# Designing a minibinder against 8-oxo-dGTP diphosphatase

An exposed sheet of β-strands poses an awkward chemical problem: greasy side chains need covering, while the backbone and charged groups among them need polar partners to replace water. This site, on an alphaproteobacterial 8-oxo-dGTP diphosphatase, faces a 78-residue binder with two helices and a tail. All structures and effects on binding here are a model's estimates, not measurements.

Target sequence: MYLNVVACILKKNEKILISSRPQNKIFSGFFEFPGGKINPNEFVIEALKREIYEELGVMIDLRSIFFLKSYHVIQRKKKIRLIFFLCLNWFGEIFSKELQEFKWISPLSLNEFKMLKSNDKIINYLLSRSFPTTY

Starting binder: MEEEIEKVEEAFQKVSEKIRKALRFLEKLLKNPNVTEEEKRFIRKLLKKLEKALKHAYDALFEFIESFPFYDEEEEEE

Predicted starting complex, target first:
Amino acid sequence: MYLNVVACILKKNEKILISSRPQNKIFSGFFEFPGGKINPNEFVIEALKREIYEELGVMIDLRSIFFLKSYHVIQRKKKIRLIFFLCLNWFGEIFSKELQEFKWISPLSLNEFKMLKSNDKIINYLLSRSFPTTY
Amino acid sequence: MEEEIEKVEEAFQKVSEKIRKALRFLEKLLKNPNVTEEEKRFIRKLLKKLEKALKHAYDALFEFIESFPFYDEEEEEE
């Protein structure tokens, strides 16, 4: 049985948003990309919209969303599909709704942060490619 | 077969890019003073349909991804 997780790489001014893990969770002090579990019978884009609103308080602009990659990982004996999107525009102002700490960083600086190990492949993908700046 | 999944993922990326290019073209037409207000109303309806098409393309891609067993497994050491 697979757990499906959607994540969003929000990009602005050549920087991307990373979020700290809350103190009361496993891997406290690690950074990740915003996102979360896709509910049963939930469409992937609806899950992405819901998770970003829940965590960041913004409505992503569907016209600015790009599928990037999917990955399969096993974490603590759970089979996880990670589905990554790029988002270049949103409505509203980003704020921490769930007490996360946010950082806007250059993708080239990702290896300077404690990133969850499950993100190694997407980080390598981001470092190896140039991505759209417009939509 | 990781490479074949990637080929399908890339194909969907290309489909979404073409839909997005159509969206950009239509959005520019809404700003064109030579386009009548009646034509702009039709263009707005078409923009909504293309946005929905983009959403459906990503939903279909997810259904494809979801249909495959673990192909490229990475196990965390416990």

Every swap is in the binder. Each candidate is built from and compared with the parent sequence, the best design so far.

## The helices along the strands

Binder Q13, R20 and E66 hydrogen-bond to the target's F67/L68 backbone, I65 backbone and N4, respectively. Do Q13->E, R20->E and E66->R send predicted binding up, down or flat?

Down. E13 pairs with target R129, but those hydrogen bonds vanish, which may outweigh the new salt bridge.

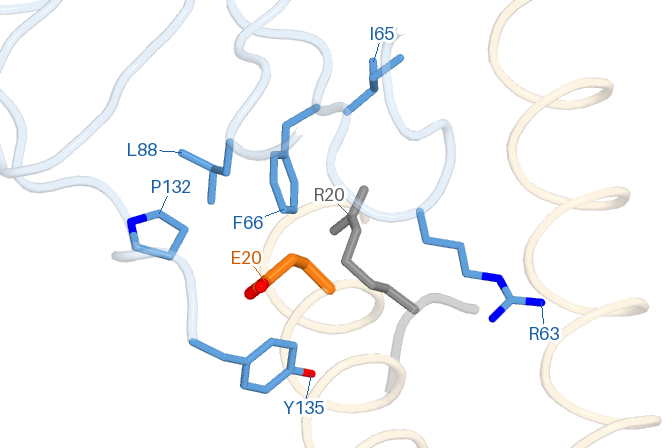
R20->E near target I65, F66 and Y135, with the old side chain gray, the new orange and the target blue. Only one of the repeated predictions is pictured each time, with dashes for its possible hydrogen bonds; the description keeps to bonds found in a majority of the models.

Binder R20 also lies against target F66, E51 pairs with target R63, and D59 bonds to the target's V44 backbone. How do R20->W, E51->Q and D59->W affect the modelled bound state?

It is greatly destabilised. No reliable pose emerges, so contacts cannot explain the result.

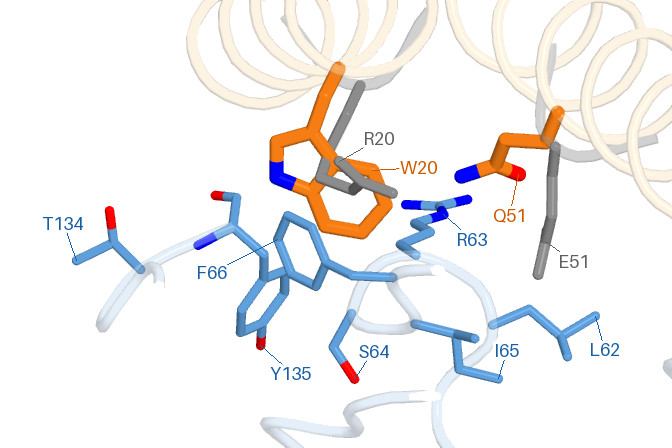
R20->W and E51->Q, laid onto the parent's pose near target R63 and F66.

Binder Q13 bonds to the strand backbone, and F62 covers target N4, I38, V44 and I83. Is a colleague right to expect poorer binding from Q13->M with F62->Q?

Yes, the prediction agrees. Q62 bonds to the target's V44 backbone but leaves I38 and I83. Methionine cannot replace Q13's hydrogen bonds, a plausible cost.

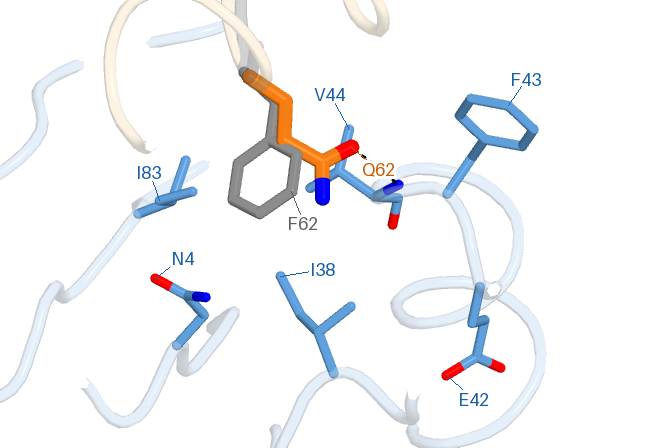
F62->Q beside target I38, V44 and I83.

Binder E9 engages target K69 and S70, R20 bonds to target I65, and L47 grazes target R63. True or false: E9->D, R20->Y and L47->T weaken predicted binding?

True. Y20 meets target S64, F66 and L88, and T47 meets R63. The shorter D9 loses its salt bridge, as do binder E6 and E27, perhaps a combined cost.

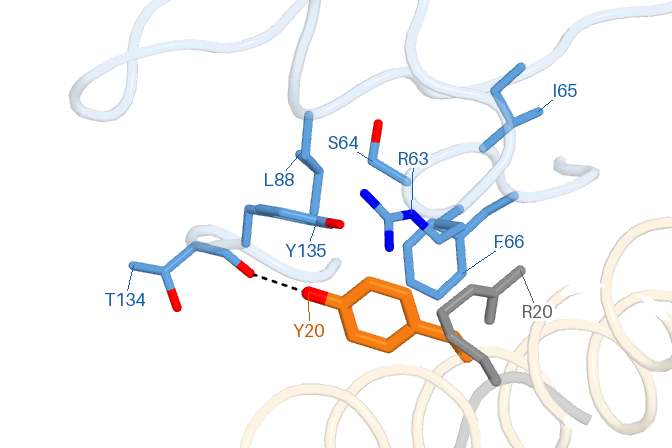
R20->Y near target S64, F66 and L88.

Binder Q13 bonds to target F67 and L68, A22 has no lasting contact, and I65 touches target F67 and S70. With Q13->R, A22->K and I65->V, is predicted binding up, down or flat?

Flat, so the parent sequence stays. V65 makes little contact and K22 none that lasts. R13 retains the L68 backbone bond, perhaps enough despite the like charge of target R129.

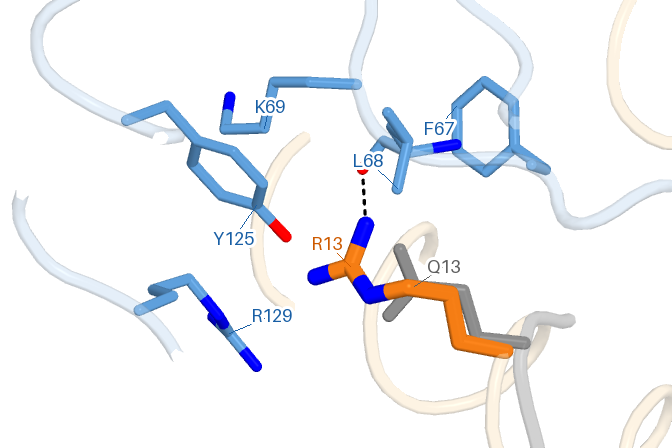
Q13->R near target F67, L68 and R129.

## The second helix and the tail

Binder K55 touches target I45 and E46, E66 bonds to target N4 and R81, and E76 brushes target I74. What do K55->R, E66->K and E76->I do to the computed bound state?

They stabilise it, and all three enter the parent sequence. R55 spans target I45 and L62, and K66 lies along R81. I76 meets target V73 and S118 and pairs backbones with I74. Isoleucine suits strands, so it may help anchor the tail, though no swap is isolated.

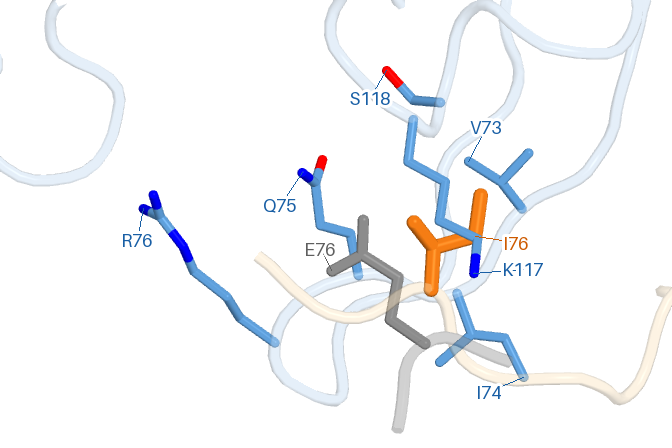
E76->I beside target V73, I74 and S118.

Binder E6 pairs with target K69, F62 covers the target's V44 patch, and F68 skims target H72 and R81. A colleague expects E6->N, F62->G and F68->I to bind more poorly; is that so?

No, predicted binding strengthens, and all three are kept. N6 hydrogen-bonds to target K69, while I68 touches H72 and bonds to R81 through its backbone. G62 makes almost no contact, but binder D59 and E63 gain target I45 and F43. Removing the ring may let the helix settle closer.

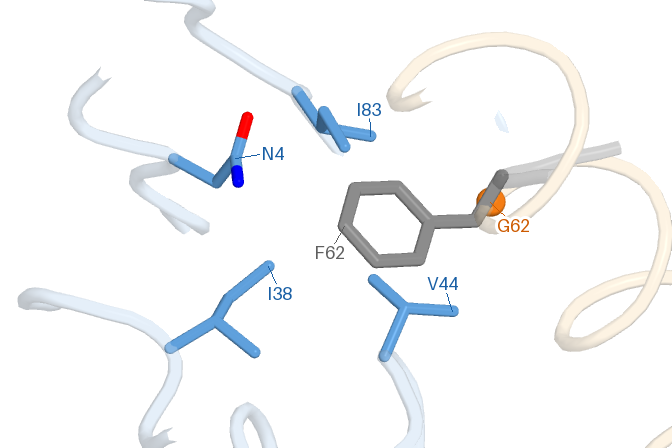
F62->G near target N4, V44 and I83.

Binder L54 grazes target L62, while L61 and I65 rest on target F67. True or false: L54->Y, L61->W and I65->L make a weaker predicted binder?

True. Y54 gains a bond to the target's I65 backbone, and W61 and L65 keep the old partners. Binder Q13 and R20 lose backbone bonds, so added bulk may shift the helices.

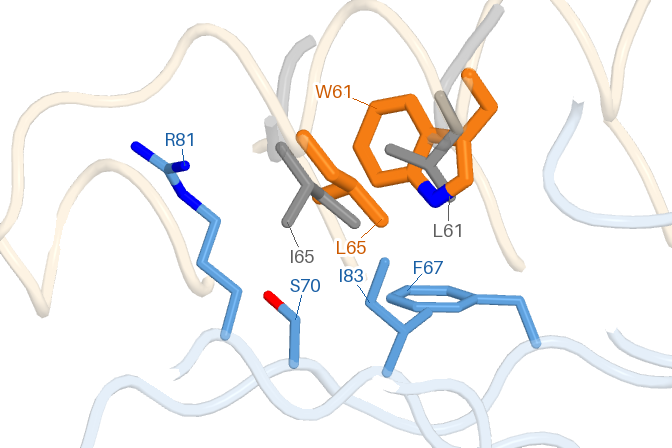
I65->L and L61->W beside target F67, S70 and I83.

## Polar contacts and the rim

Binder E9 pairs with target K69, E63 touches target F43, and Y71 touches target H72. Up, down or flat: where do E9->Q, E63->I and Y71->L take predicted binding?

Down. Neutral Q9 keeps its bond to target S70 but loses the salt bridge, and I63 and L71 scarcely reach their partners. These losses may add up.

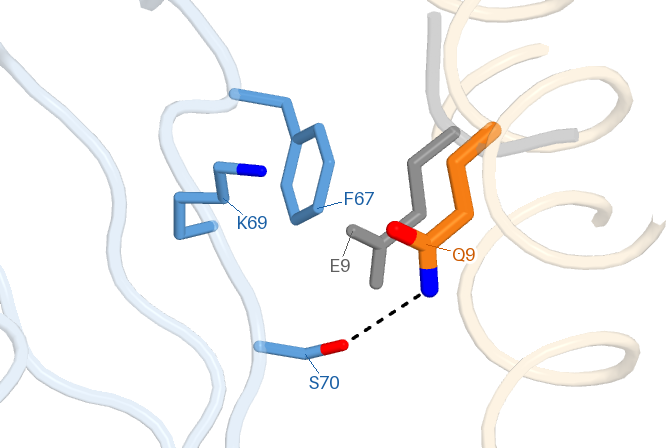
E9->Q beside target F67, K69 and S70.

Binder L61 rests on target F67, and E75 touches target I74 and bonds to the R76/K77 backbone. How does the modelled bound state respond to L61->R and E75->M?

It is essentially unaltered, and neither is kept. R61 still touches target F67, probably through its hydrocarbon stem, and M75 retains only I74. Binder E9 loses its salt bridge, suggesting that this pair is not essential.

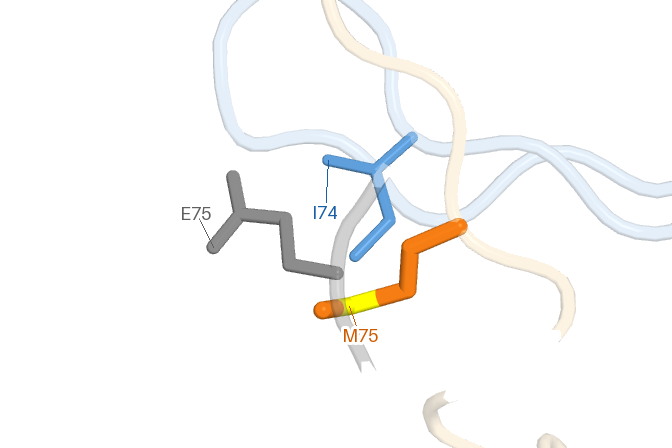
E75->M near target I74, with the old binder laid onto the new pose.

Binder E51 pairs with target R63, F70 nestles among target Y2, H72, V73, I74 and K79, and E77 brushes target K117. Is a colleague justified in expecting poorer binding from E51->R, F70->Y and E77->R?

Yes, according to the model. Y70 loses target V73, and R77 stays peripheral. R51 puts a positive charge beside target R63, a likely penalty.

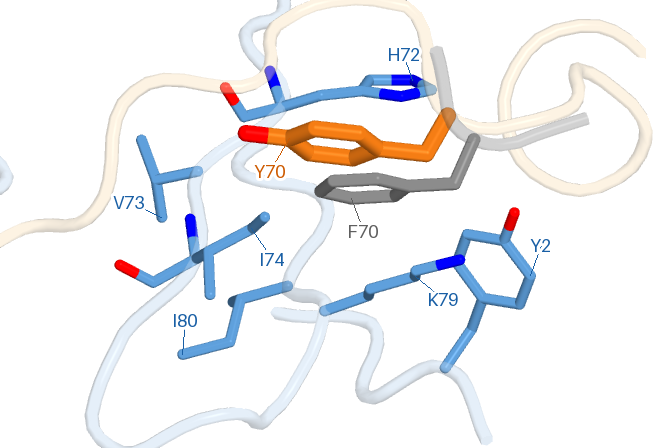
F70->Y among target Y2, H72, V73 and I74.

Binder L47 grazes target R63, E51 pairs with it, and Y58 spans target I45, I65, F66, F67 and F85. True or false: L47->Y, E51->W and Y58->N weaken predicted binding?

True, by a large margin. Y47 hydrogen-bonds to target R63, but W51 forfeits the salt bridge and N58 retains only I45 and F85. Losing the central ring probably leaves greasy surface uncovered.

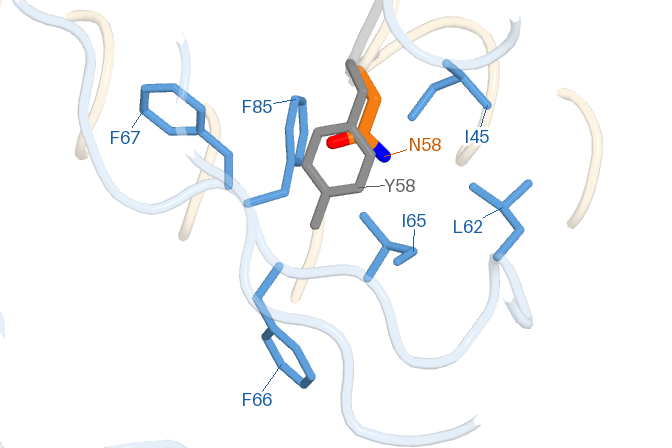
Y58->N among target I45, I65, F67 and F85.

Binder D59 bonds to the target's V44/I45 backbone, Y71 touches target H72, and E73 skims target I74. Is predicted binding up, down or flat after D59->S, Y71->Q and E73->S?

Down. Q71 and S73 hydrogen-bond with target H72, but S59 loses the backbone bonds. Aspartate suits the exposed amides at a helix's start, and serine may be too short here.

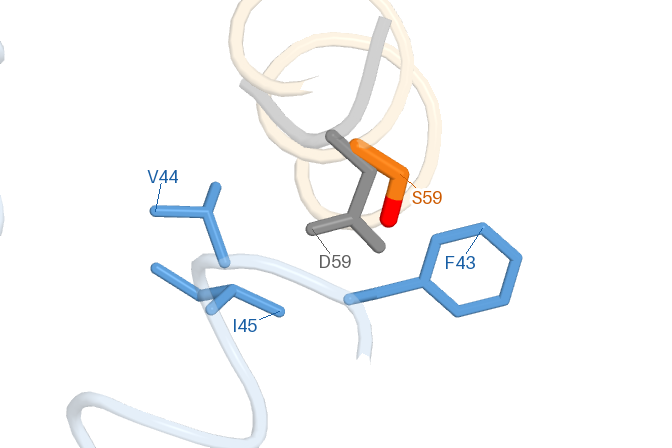
D59->S beside target F43, V44 and I45.

## The middle of the site

Binder E9 pairs with target K69, while L23 and G62 only brush target R63 and V44, respectively. How would you describe the computed bound state with E9->Q, L23->I and G62->P?

It is strongly destabilised. I23 meets target R63, and P62 meets N4, V44 and I83, but Q9 lacks the salt bridge. Proline may distort the helix, since binder E63 and I65 lose target F43 and F67.

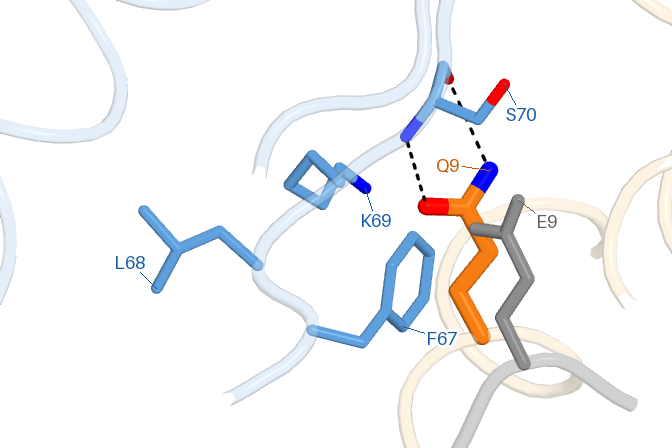
E9->Q near target F67, K69 and S70.

Binder Q13 bonds to the target's F67/L68 backbone, and D59 to its V44/I45 backbone. Would Q13->N with D59->E bind more poorly, as a colleague suspects?

Yes, that is the prediction. Both positions lose those bonds, and E59 approaches the negative target E46. Side-chain length appears to matter even when the chemistry is conserved.

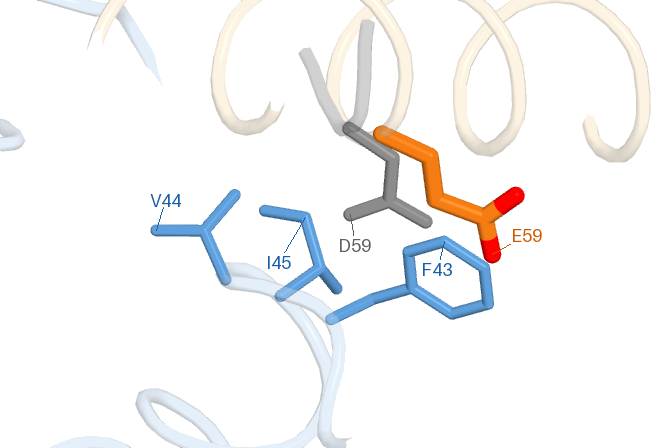
D59->E beside target F43, V44 and I45.

Binder K66 contacts target N4, E42 and R81, and Y71 touches target H72. True or false: K66->I with Y71->H lowers predicted affinity?

False; it barely shifts, and the parent sequence stands. H71 loses steady contact. I66 drops target E42 but keeps N4 and the backbone bond to R81, so lysine's charge seems dispensable.

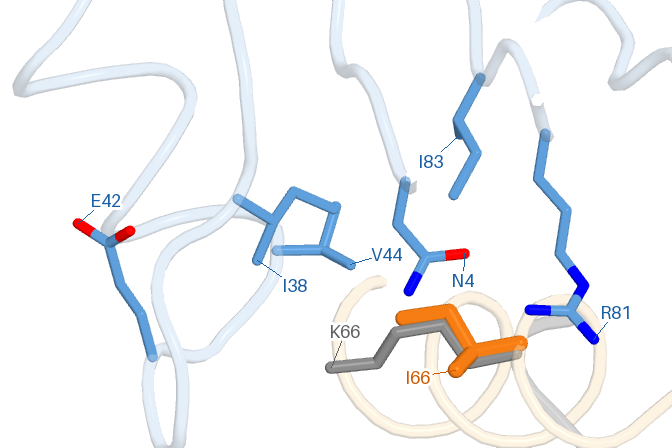
K66->I near target N4, E42 and R81.

Binder R24 grazes target Y135, F70 sits between target Y2 and I74, and E78 touches target F27 and bonds to Q75 and K117. Do R24->M, F70->S and E78->L move predicted binding up, down or leave it flat?

Down. M24 meets target Y135 and L78 meets F27 and F30, but S70 retains only Y2. Losing the ring's broad contact is a likely cost.

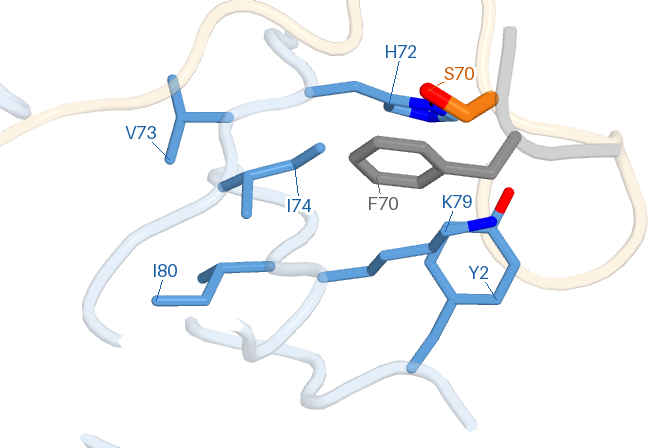
F70->S near target Y2, H72 and I74.

Binder S16 has no lasting contact, while R20 bonds to the target's R63/I65 backbone and touches F66 and Y135. What becomes of the modelled bound state with S16->G and R20->I?

It is stabilised, and both join the parent sequence. G16 contacts nothing steadily, and I20 rests against target R63 and F66. Binder Q13, E17 and L54 gain target Y125, F66 and L62, respectively. A compact hydrophobe may fit better than the charged or aromatic alternatives, though glycine could share the credit.

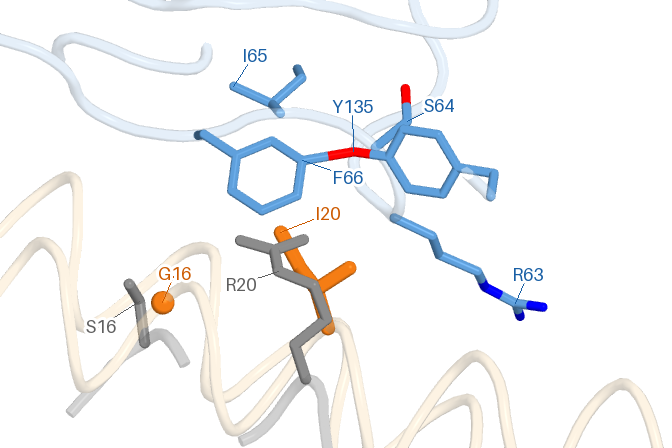
R20->I and S16->G near target R63 and F66.

Binder I65 contacts target F67, S70, R81 and I83, E74 skims target I74, and E78 skims target F27 and K117. Is a colleague right that I65->V, E74->D and E78->Q should bind more poorly?

No, predicted binding is comparable, and none is kept. D74 stays marginal and Q78 loses contact. V65 gives up only target F67, which other binder residues still cover, perhaps explaining the tolerance.

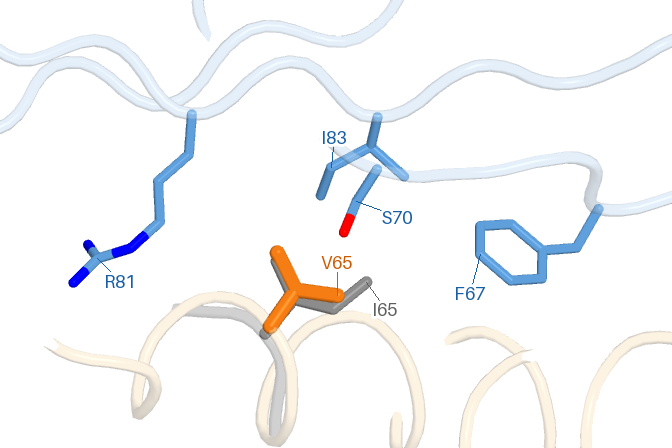
I65->V beside target F67, S70 and I83.

## What the target wants

The best design carries E6->N, S16->G, R20->I, K55->R, F62->G, E66->K, F68->I and E76->I. It has a confidently modelled interface and is predicted to bind far better than the start.

Final binder: MEEEINKVEEAFQKVGEKIIKALRFLEKLLKNPNVTEEEKRFIRKLLKKLEKALRHAYDALGEFIKSIPFYDEEEIEE

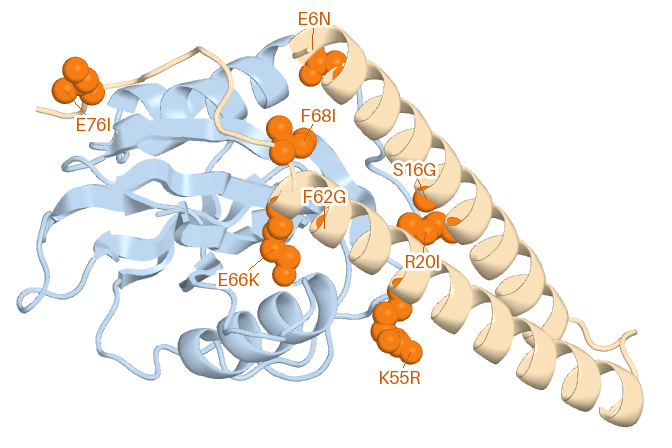
The final complex, with the target pale blue, the binder pale orange and changed side chains as orange spheres.

Because swaps came in groups, preferences at single positions are inferences. The predictions favor binder Y58 across the target's hydrophobic centre, F70 between target Y2 and I74, compact I20 against target F66, and isoleucine or valine at binder position 65. They also favor glycine at 62 and isoleucine at 68 and 76.

Among polar binder residues, they favor aspartate at 59 for the target's V44/I45 backbone, glutamine or arginine at 13 for its L68 backbone, and glutamates at 9 and 51 facing target K69/S70 and R63.

They argue against proline at binder position 62, aromatic or acidic residues at 20, positive charge at 51, small replacements for Y58 or F70, and changing the reach of D59.